# Mutating a nanobody against ribosomal protein uL24

The target is bacterial large ribosomal subunit protein uL24.

Target sequence: MVKRIKVGDKVKVIAGNDSGQEGEVALIKGERAIVKGLGLLVRHRKKSGEEGSEGSKDEISRPIHVSNLMPIDSKGKATRVSVKTGKDGTKNRLSKKSGVTF

Starting nanobody, numbered sequentially rather than by an antibody scheme: DVQLVESGGGLVQPGGSLRLSCAASGRIDDIFTMGWFRQAPGKEREFVVAISEIGDTHDAVSLEGRFTISRDNAKNTVYLQINSLRPEDTAVYYCASSSWAFLRSSGGEGLYDYWGQGTLVTVSS

In silico complex, binder last:
């Protein structure tokens, strides 16, 4: 079966606080993906609030549910996909936006 | 829900080594980061080391690299290798898991969703 979202894909977020942002899928686990540069939360944990901040900087990412992601095809368009079967039985993603396989 | 069970604690001599294990069960697809904390008698629980699902690790700077985390995803288990043990390493060691993927952070306790009950490491003096 051809997966709609694969590791290494460029994707666009289509819902939630990160809507409109794009990134590369680094990992898929279950129905969630880690997208590089997305879901990012940067927080500073301060021990003293005066000058010379020595608190830690927390850079963390929330995994994004794959239903909130749309793959970006080889023409740079975020798209829905269908399955196209080639002559040798190979199944590819067909971009409904651009009509290309990718 | 996630369940975490630590094992491998015990009495060790200074300069020795010990390996702790933490087995995860339940909703393991919700686990993206696993980490170790410790709490010495009379002290606040402190961060030791964490590892992401993709293998990125971060450790507490003050521990001088003596603590190494590794992960066996086939067994849903993380390990903490503690080397060059010192009496001040005496503590209850806790395993914790998070649905956040830590990029450049140790993560505060509040970022961890599930905790084990702890395993005691005692380093004799």
């Amino acid at each position: 079966m051809v997966k709609r979202i694969k590791v290494g894909d460029k994707v666009k977020v289509i819902a939630g606080n990160d809507s409109g942002q794009e990134g590369e899928v680094a990992l898929i686990k279950g129905e969630r993906a880690i997208v590089k540069g997305l879901g990012l939360l940067v927080r500073h944990r301060k021990k003293s609030g005066e000058e010379g901040s020595e608190g830690s900087k927390d850079e963390i990412s929330r995994p994004i549910h794959v239903s909130n992601l749309m793959p970006i095809d080889s023409k740079g368009k975020a798209t829905r996909v269908s399955v196209k079967t080639g002559k040798d039985g190979t199944k590819n993603r067909l971009s409904k936006k651009s009509g290309v396989t990718f | 829900d996630v369940q975490l069970v630590e094992s491998g604690g015990g009495l060790v001599q200074p300069g020795g080594s010990l390996r702790l294990s933490c087995a995860a069960s339940g909703r393991i697809d919700d686990i993206f980061t696993m980490g170790w904390f410790r709490q010495a008698p009379g002290k606040e629980r402190e961060f030791v080391v964490a590892i992401s699902e993709i293998g990125d690790t971060h450790d507490a700077v003050s521990l001088e690299g003596r603590f190494t985390i590794s992960r066996d995803n086939a067994k849903n288990t993380v390990y903490l290798q503690i080397n060059s043990l010192r009496p001040e390493d005496t503590a209850v060691y806790y395993c914790a898991s998070s649905s956040w993927a830590f990029l450049r952070s140790s993560g505060g306790e509040g970022l961890y969703d599930y905790w084990g009950q702890g395993t005691l490491v005692t380093v004799s003096s």

Every structure and outcome here is a computed prediction, not a laboratory measurement.

## I28->L

Would you expect I28->L in CDR1 to help this binder engage the target?

Result: No, it is predicted to hinder engagement. The backbone of I28 hydrogen-bonds to target K29, whereas the variant cannot be placed reliably. Leucine has the same backbone, so that contact does not explain the setback.

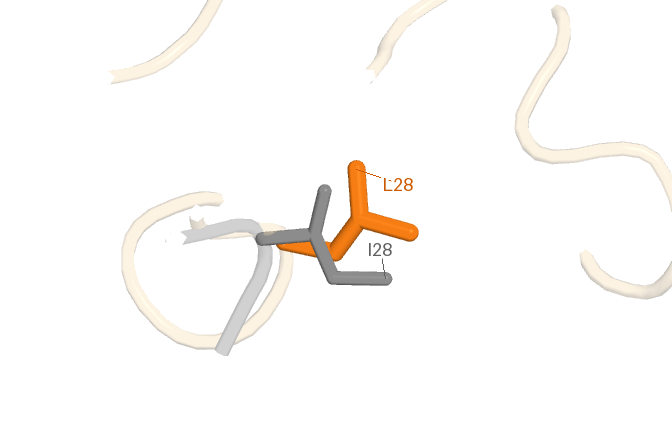
I28->L, with the old side chain gray and the new orange; target residues, blue elsewhere, are too distant to appear. Each close-up shows one of several predicted models, with close polar atoms joined by dashes; the text goes by what most predictions agree on, which may be fewer bonds.

## I54->L

How does the CDR2 variant I54->L bind compared with the starting design?

Result: It is predicted to bind far more tightly and becomes the current lead. Isoleucine rests against target L27, while leucine reaches A26 too, perhaps because it branches farther from the backbone. An unfavorable approach between binder R71 and target K29, both positive, also disappears.

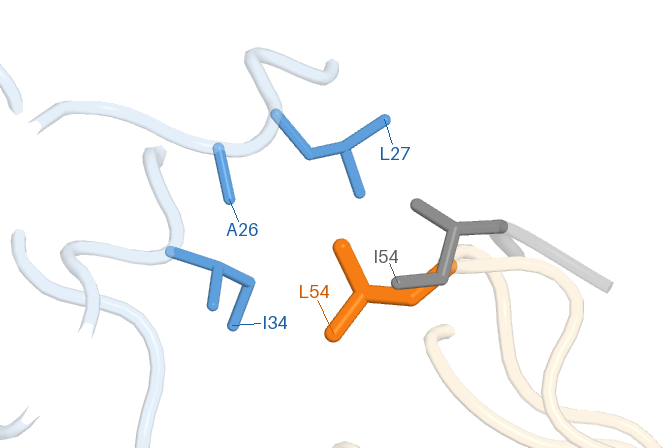
I54->L beside target A26, L27 and I34.

## F102->G, S105->Q and L111->G

Is combining F102->G, S105->Q and L111->G in CDR3 deleterious to binding?

Result: Yes, severely so in the prediction. In the current lead, F102 lies against target I60, S105 hydrogen-bonds to target D58, and L111 grazes D58. The variant has no dependable placement. Two new glycines may strip away packing and loosen the loop, but no single mutation can be blamed.

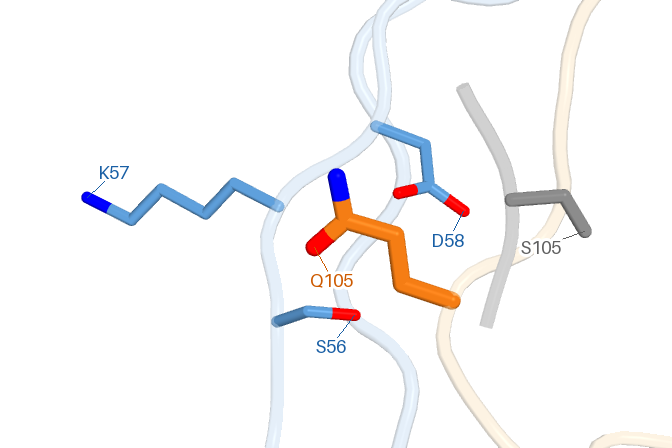
S105->Q beside target S56, K57 and D58.

## R104->L

Will the target be bound less tightly after R104->L in CDR3?

Result: Yes, modelled binding is much weaker. R104 holds target E59 through packing, a salt bridge and a hydrogen bond between backbones. Leucine keeps only the packing, suggesting that the charge pair helps align the two backbones.

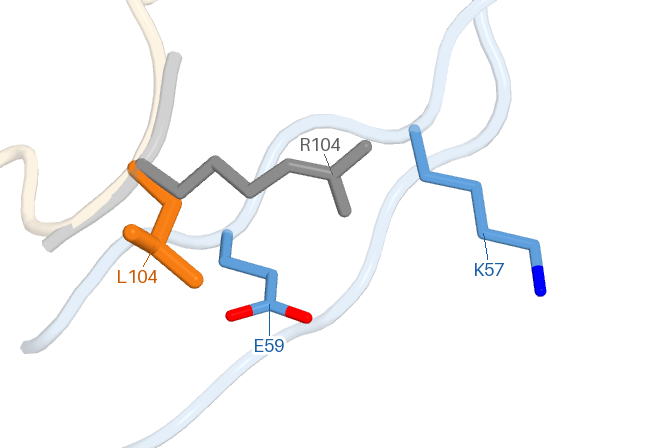
R104->L with target K57 and E59.

## S105->K

Can S105->K in CDR3 be regarded as beneficial for engagement?

Result: No, it is predicted to be detrimental. Serine's hydrogen bond to target D58 is lost, and lysine merely brushes target K57 and D58. Repulsion from K57 may offset any attraction to the aspartate.

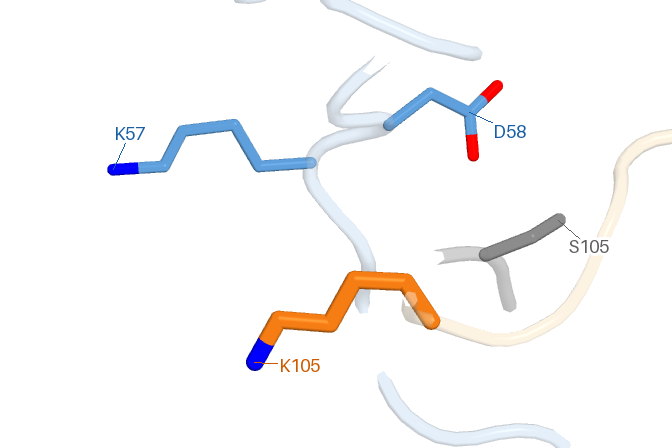
S105->K near target K57 and D58.

## D29->N, L54->V and R104->I

Would you expect D29->N, L54->V and R104->I, one in each CDR, to help engagement?

Result: No, they are expected to hinder it greatly. In the current lead, D29 touches target G30, L54 covers target A26 and L27, and R104 pairs with target E59. The variant yields no convincing complex. Losing arginine is a plausible cause, given R104->L, though the other mutations may contribute.

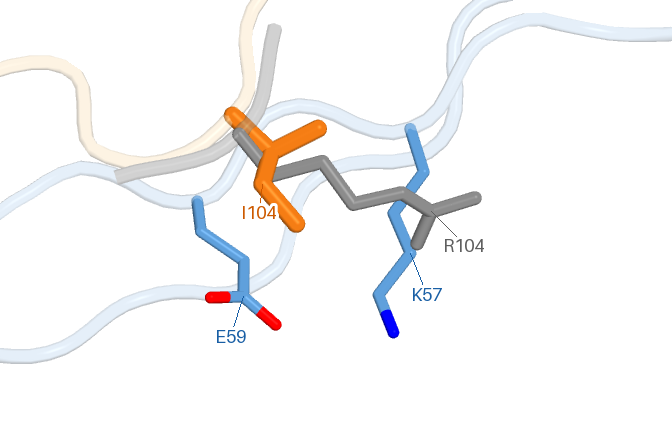
R104->I with target K57 and E59.

## A101->F, S105->G and S106->A

How does the CDR3 variant with A101->F, S105->G and S106->A bind compared with the current lead?

Result: It is predicted to bind more tightly, and all three mutations join I54->L in the current lead. Phenylalanine keeps alanine's contact with target I34 and backbone bond to target S61, while adding packing against target L27 and S61.

G105 gives up serine's hydrogen bond to target D58, but A106 retains a backbone bond to it, and binder G107 and G108 gain their own. Binder L54 slips off target A26. Added packing or a rearranged loop could explain the gain; this variant cannot separate them.

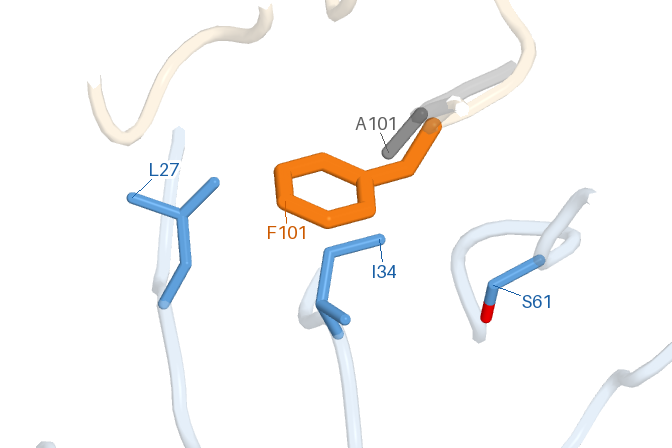
A101->F among target L27, I34 and S61.

## E53->S, R104->Y and G105->K

Is E53->S in CDR2, together with R104->Y and G105->K in CDR3, deleterious to binding?

Result: Yes, the computed loss is large. Salt bridges from E53 to target K29 and from R104 to target E59 both vanish. Serine only skims the target, and tyrosine finds no lasting contact. K105 leans on target E59, apparently without replacing the lost charge pairing.

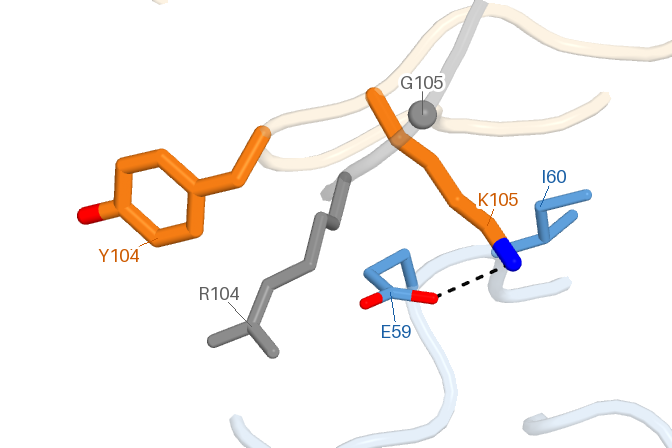
R104->Y and G105->K near target E59 and I60, with the old binder overlaid on the new pose.

## E53->D, S99->L and G105->Y

Will the target be bound less tightly after E53->D in CDR2 plus S99->L and G105->Y in CDR3?

Result: Yes, predicted binding falls sharply, and the binder's position becomes uncertain. Beforehand, S99 only grazes target P63, and G105 target K57 and D58. Bulkier residues might crowd the loop, or aspartate might be too short for E53's bridge to target K29.

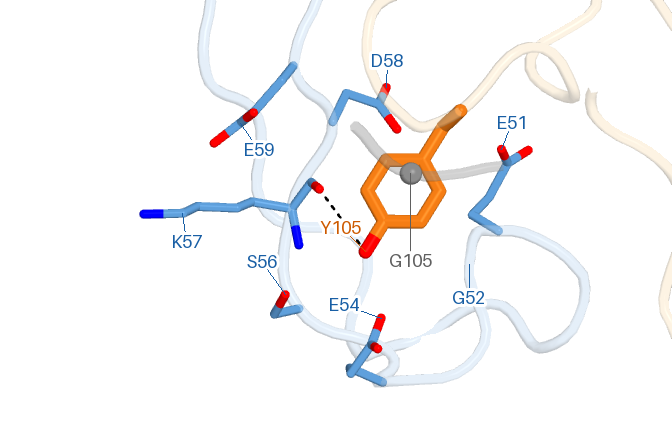
G105->Y with nearby target residues, including K57, D58 and E59.

## L54->W

Can L54->W in CDR2 be regarded as beneficial for engagement?

Result: No, it is modelled as detrimental. Tryptophan trades leucine's contact with target L27 for one with A26, and binder F101 stops packing against target S61. The large ring probably fits this hydrophobic patch less well.

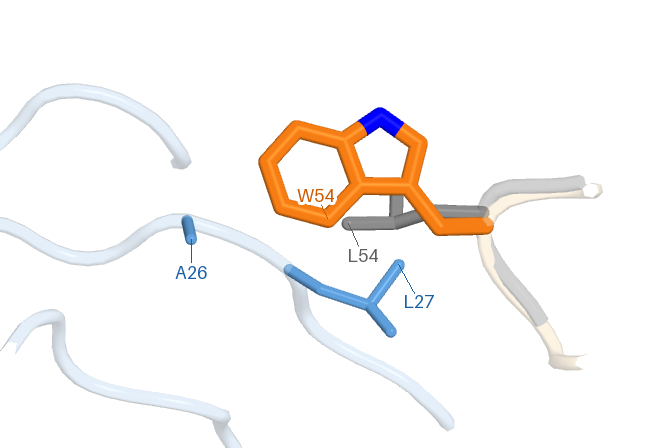
L54->W beside target A26 and L27.

## F101->L

Would you expect F101->L in CDR3 to help engagement?

Result: No, predicted engagement is about the same, so F101 stays. Leucine loses packing against target L27 and S61 but keeps the I34 contact and the backbone bond to S61. An aromatic ring therefore seems optional here.

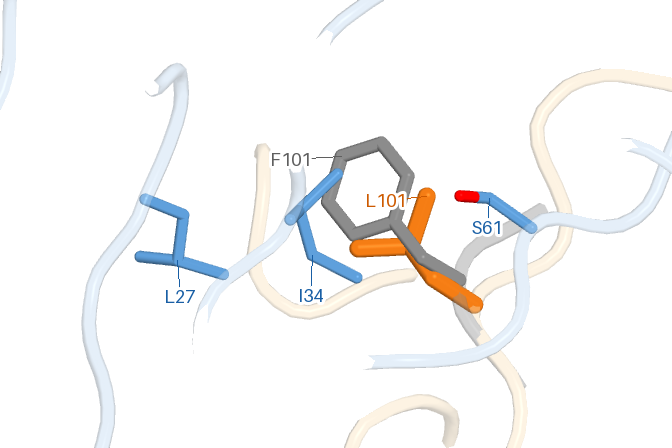
F101->L among target L27, I34 and S61.

## G108->L

How does the CDR3 variant G108->L bind compared with the current lead?

Result: It is predicted to bind more weakly. Leucine presses against target D58, but the backbone bonds to D58 from binder positions 106, 107 and 108 disappear, as does binder R104's salt bridge to target E59. Glycine may permit a loop shape that leucine resists.

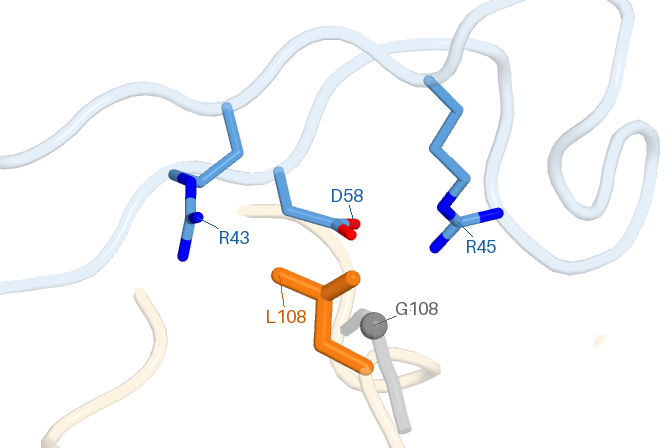
G108->L near target R43, R45 and D58.

## F32->T

Is F32->T in CDR1 deleterious to binding?

Result: Yes, it is predicted to be highly deleterious. The phenylalanine ring nestles among target L27, K29, R32, I34 and P63, and with threonine no reliable arrangement emerges. A small, polar side chain probably cannot cover this largely nonpolar surface.

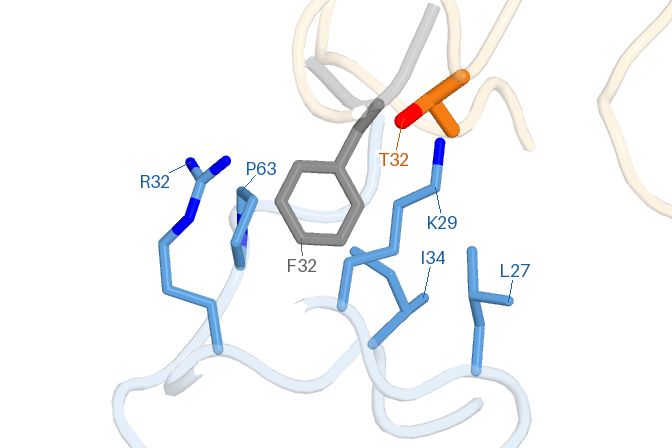
F32->T among target L27, K29, R32, I34 and P63.

## F32->M

Will the target be bound less tightly after F32->M at the same position?

Result: No, predicted binding is about equally tight, and F32 stays. Of the ring's partners, methionine keeps only target P63, while binder W100 gains contact with P63 and binder F102 with target D58. A sizeable hydrophobic residue may suffice when its neighbors adjust.

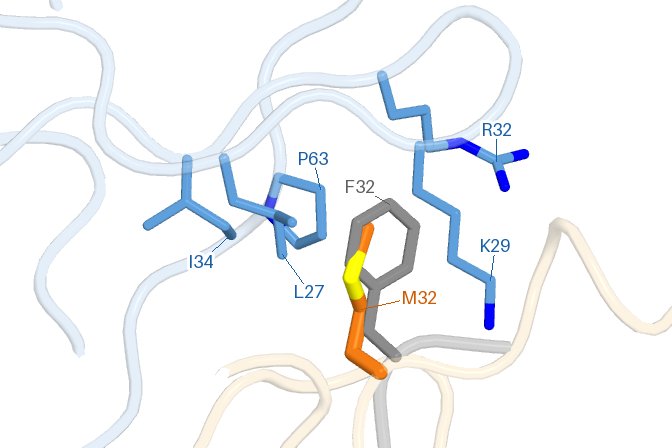
F32->M among target L27, K29, R32, I34 and P63.

## L103->R

Can L103->R in CDR3 be regarded as beneficial for engagement?

Result: Yes, it is predicted to be beneficial and enters the current lead. Arginine keeps leucine's packing and backbone bond with target E59 but leaves target I60 and S61. Binder W100 now meets S61 and binder R104 meets target D58, while binder A106 and G107 lose their bonds to D58.

These exchanges do not clearly explain the gain. Positive charge may suit this acidic stretch, although R103 forms no salt bridge.

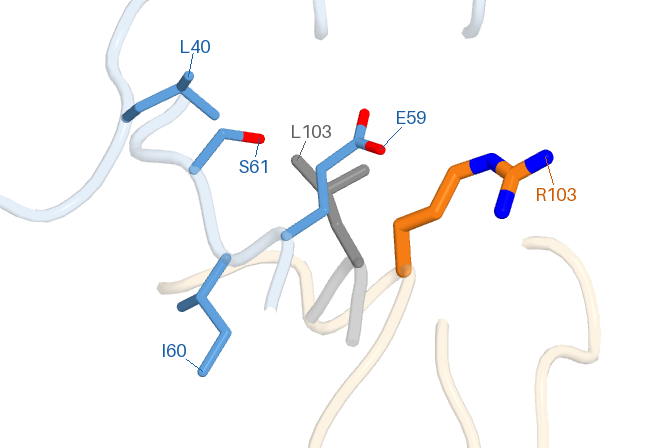
L103->R with target L40, E59, I60 and S61.

## I31->V

Would you expect I31->V in CDR1 to help engagement?

Result: No, modelled engagement seems unaffected, so I31 stays. Both residues hydrogen-bond to target K29 through their backbone, which may be why trimming the side chain matters little.

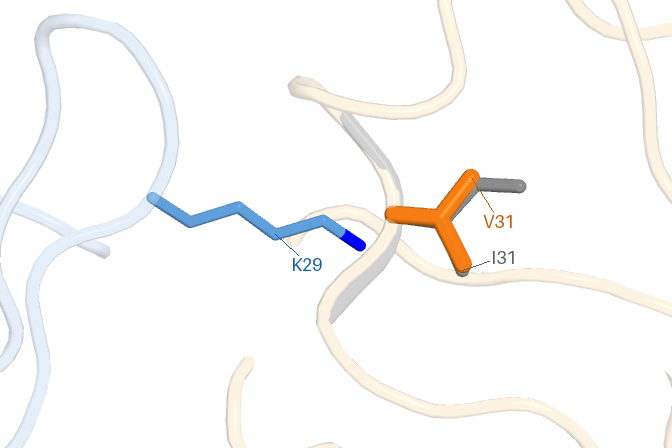
I31->V beside target K29.

## The resulting design

The best design overall carries I54->L, A101->F, L103->R, S105->G and S106->A. It is predicted to bind far better than the starting nanobody, with a confidently modelled interface.

Final sequence: DVQLVESGGGLVQPGGSLRLSCAASGRIDDIFTMGWFRQAPGKEREFVVAISELGDTHDAVSLEGRFTISRDNAKNTVYLQINSLRPEDTAVYYCASSSWFFRRGAGGEGLYDYWGQGTLVTVSS

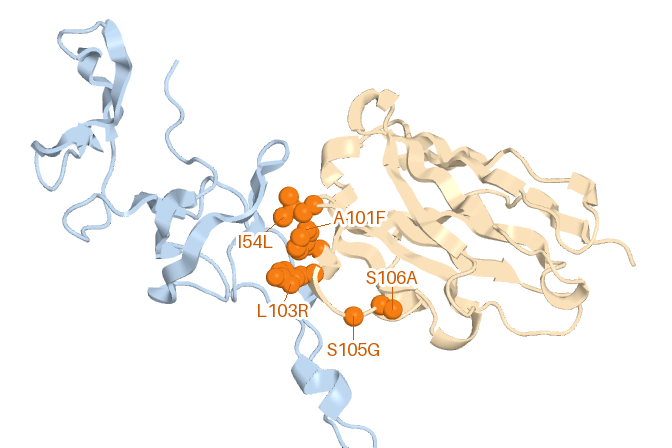
The final complex, with the target pale blue, the binder pale orange and the mutated side chains as orange spheres.

## What this target wants

The predictions favor hydrophobic cover for the target surface around L27, I34 and P63: phenylalanine or methionine at binder position 32, leucine at 54, and phenylalanine or leucine at 101. Binder E53 borders this patch with a salt bridge to target K29, though it is never mutated alone.

They also favor a CDR3 whose backbone pairs with target E59 and S61, while binder W100, F102 and L111 gather around target I60. Arginine suits binder positions 103 and 104, the latter bridging to E59, and small residues suit 105, 106 and 108.

The predictions argue against leucine at binder position 28, threonine at 32, tryptophan at 54, an uncharged replacement at 104, lysine at 105 and a bulky residue at 108.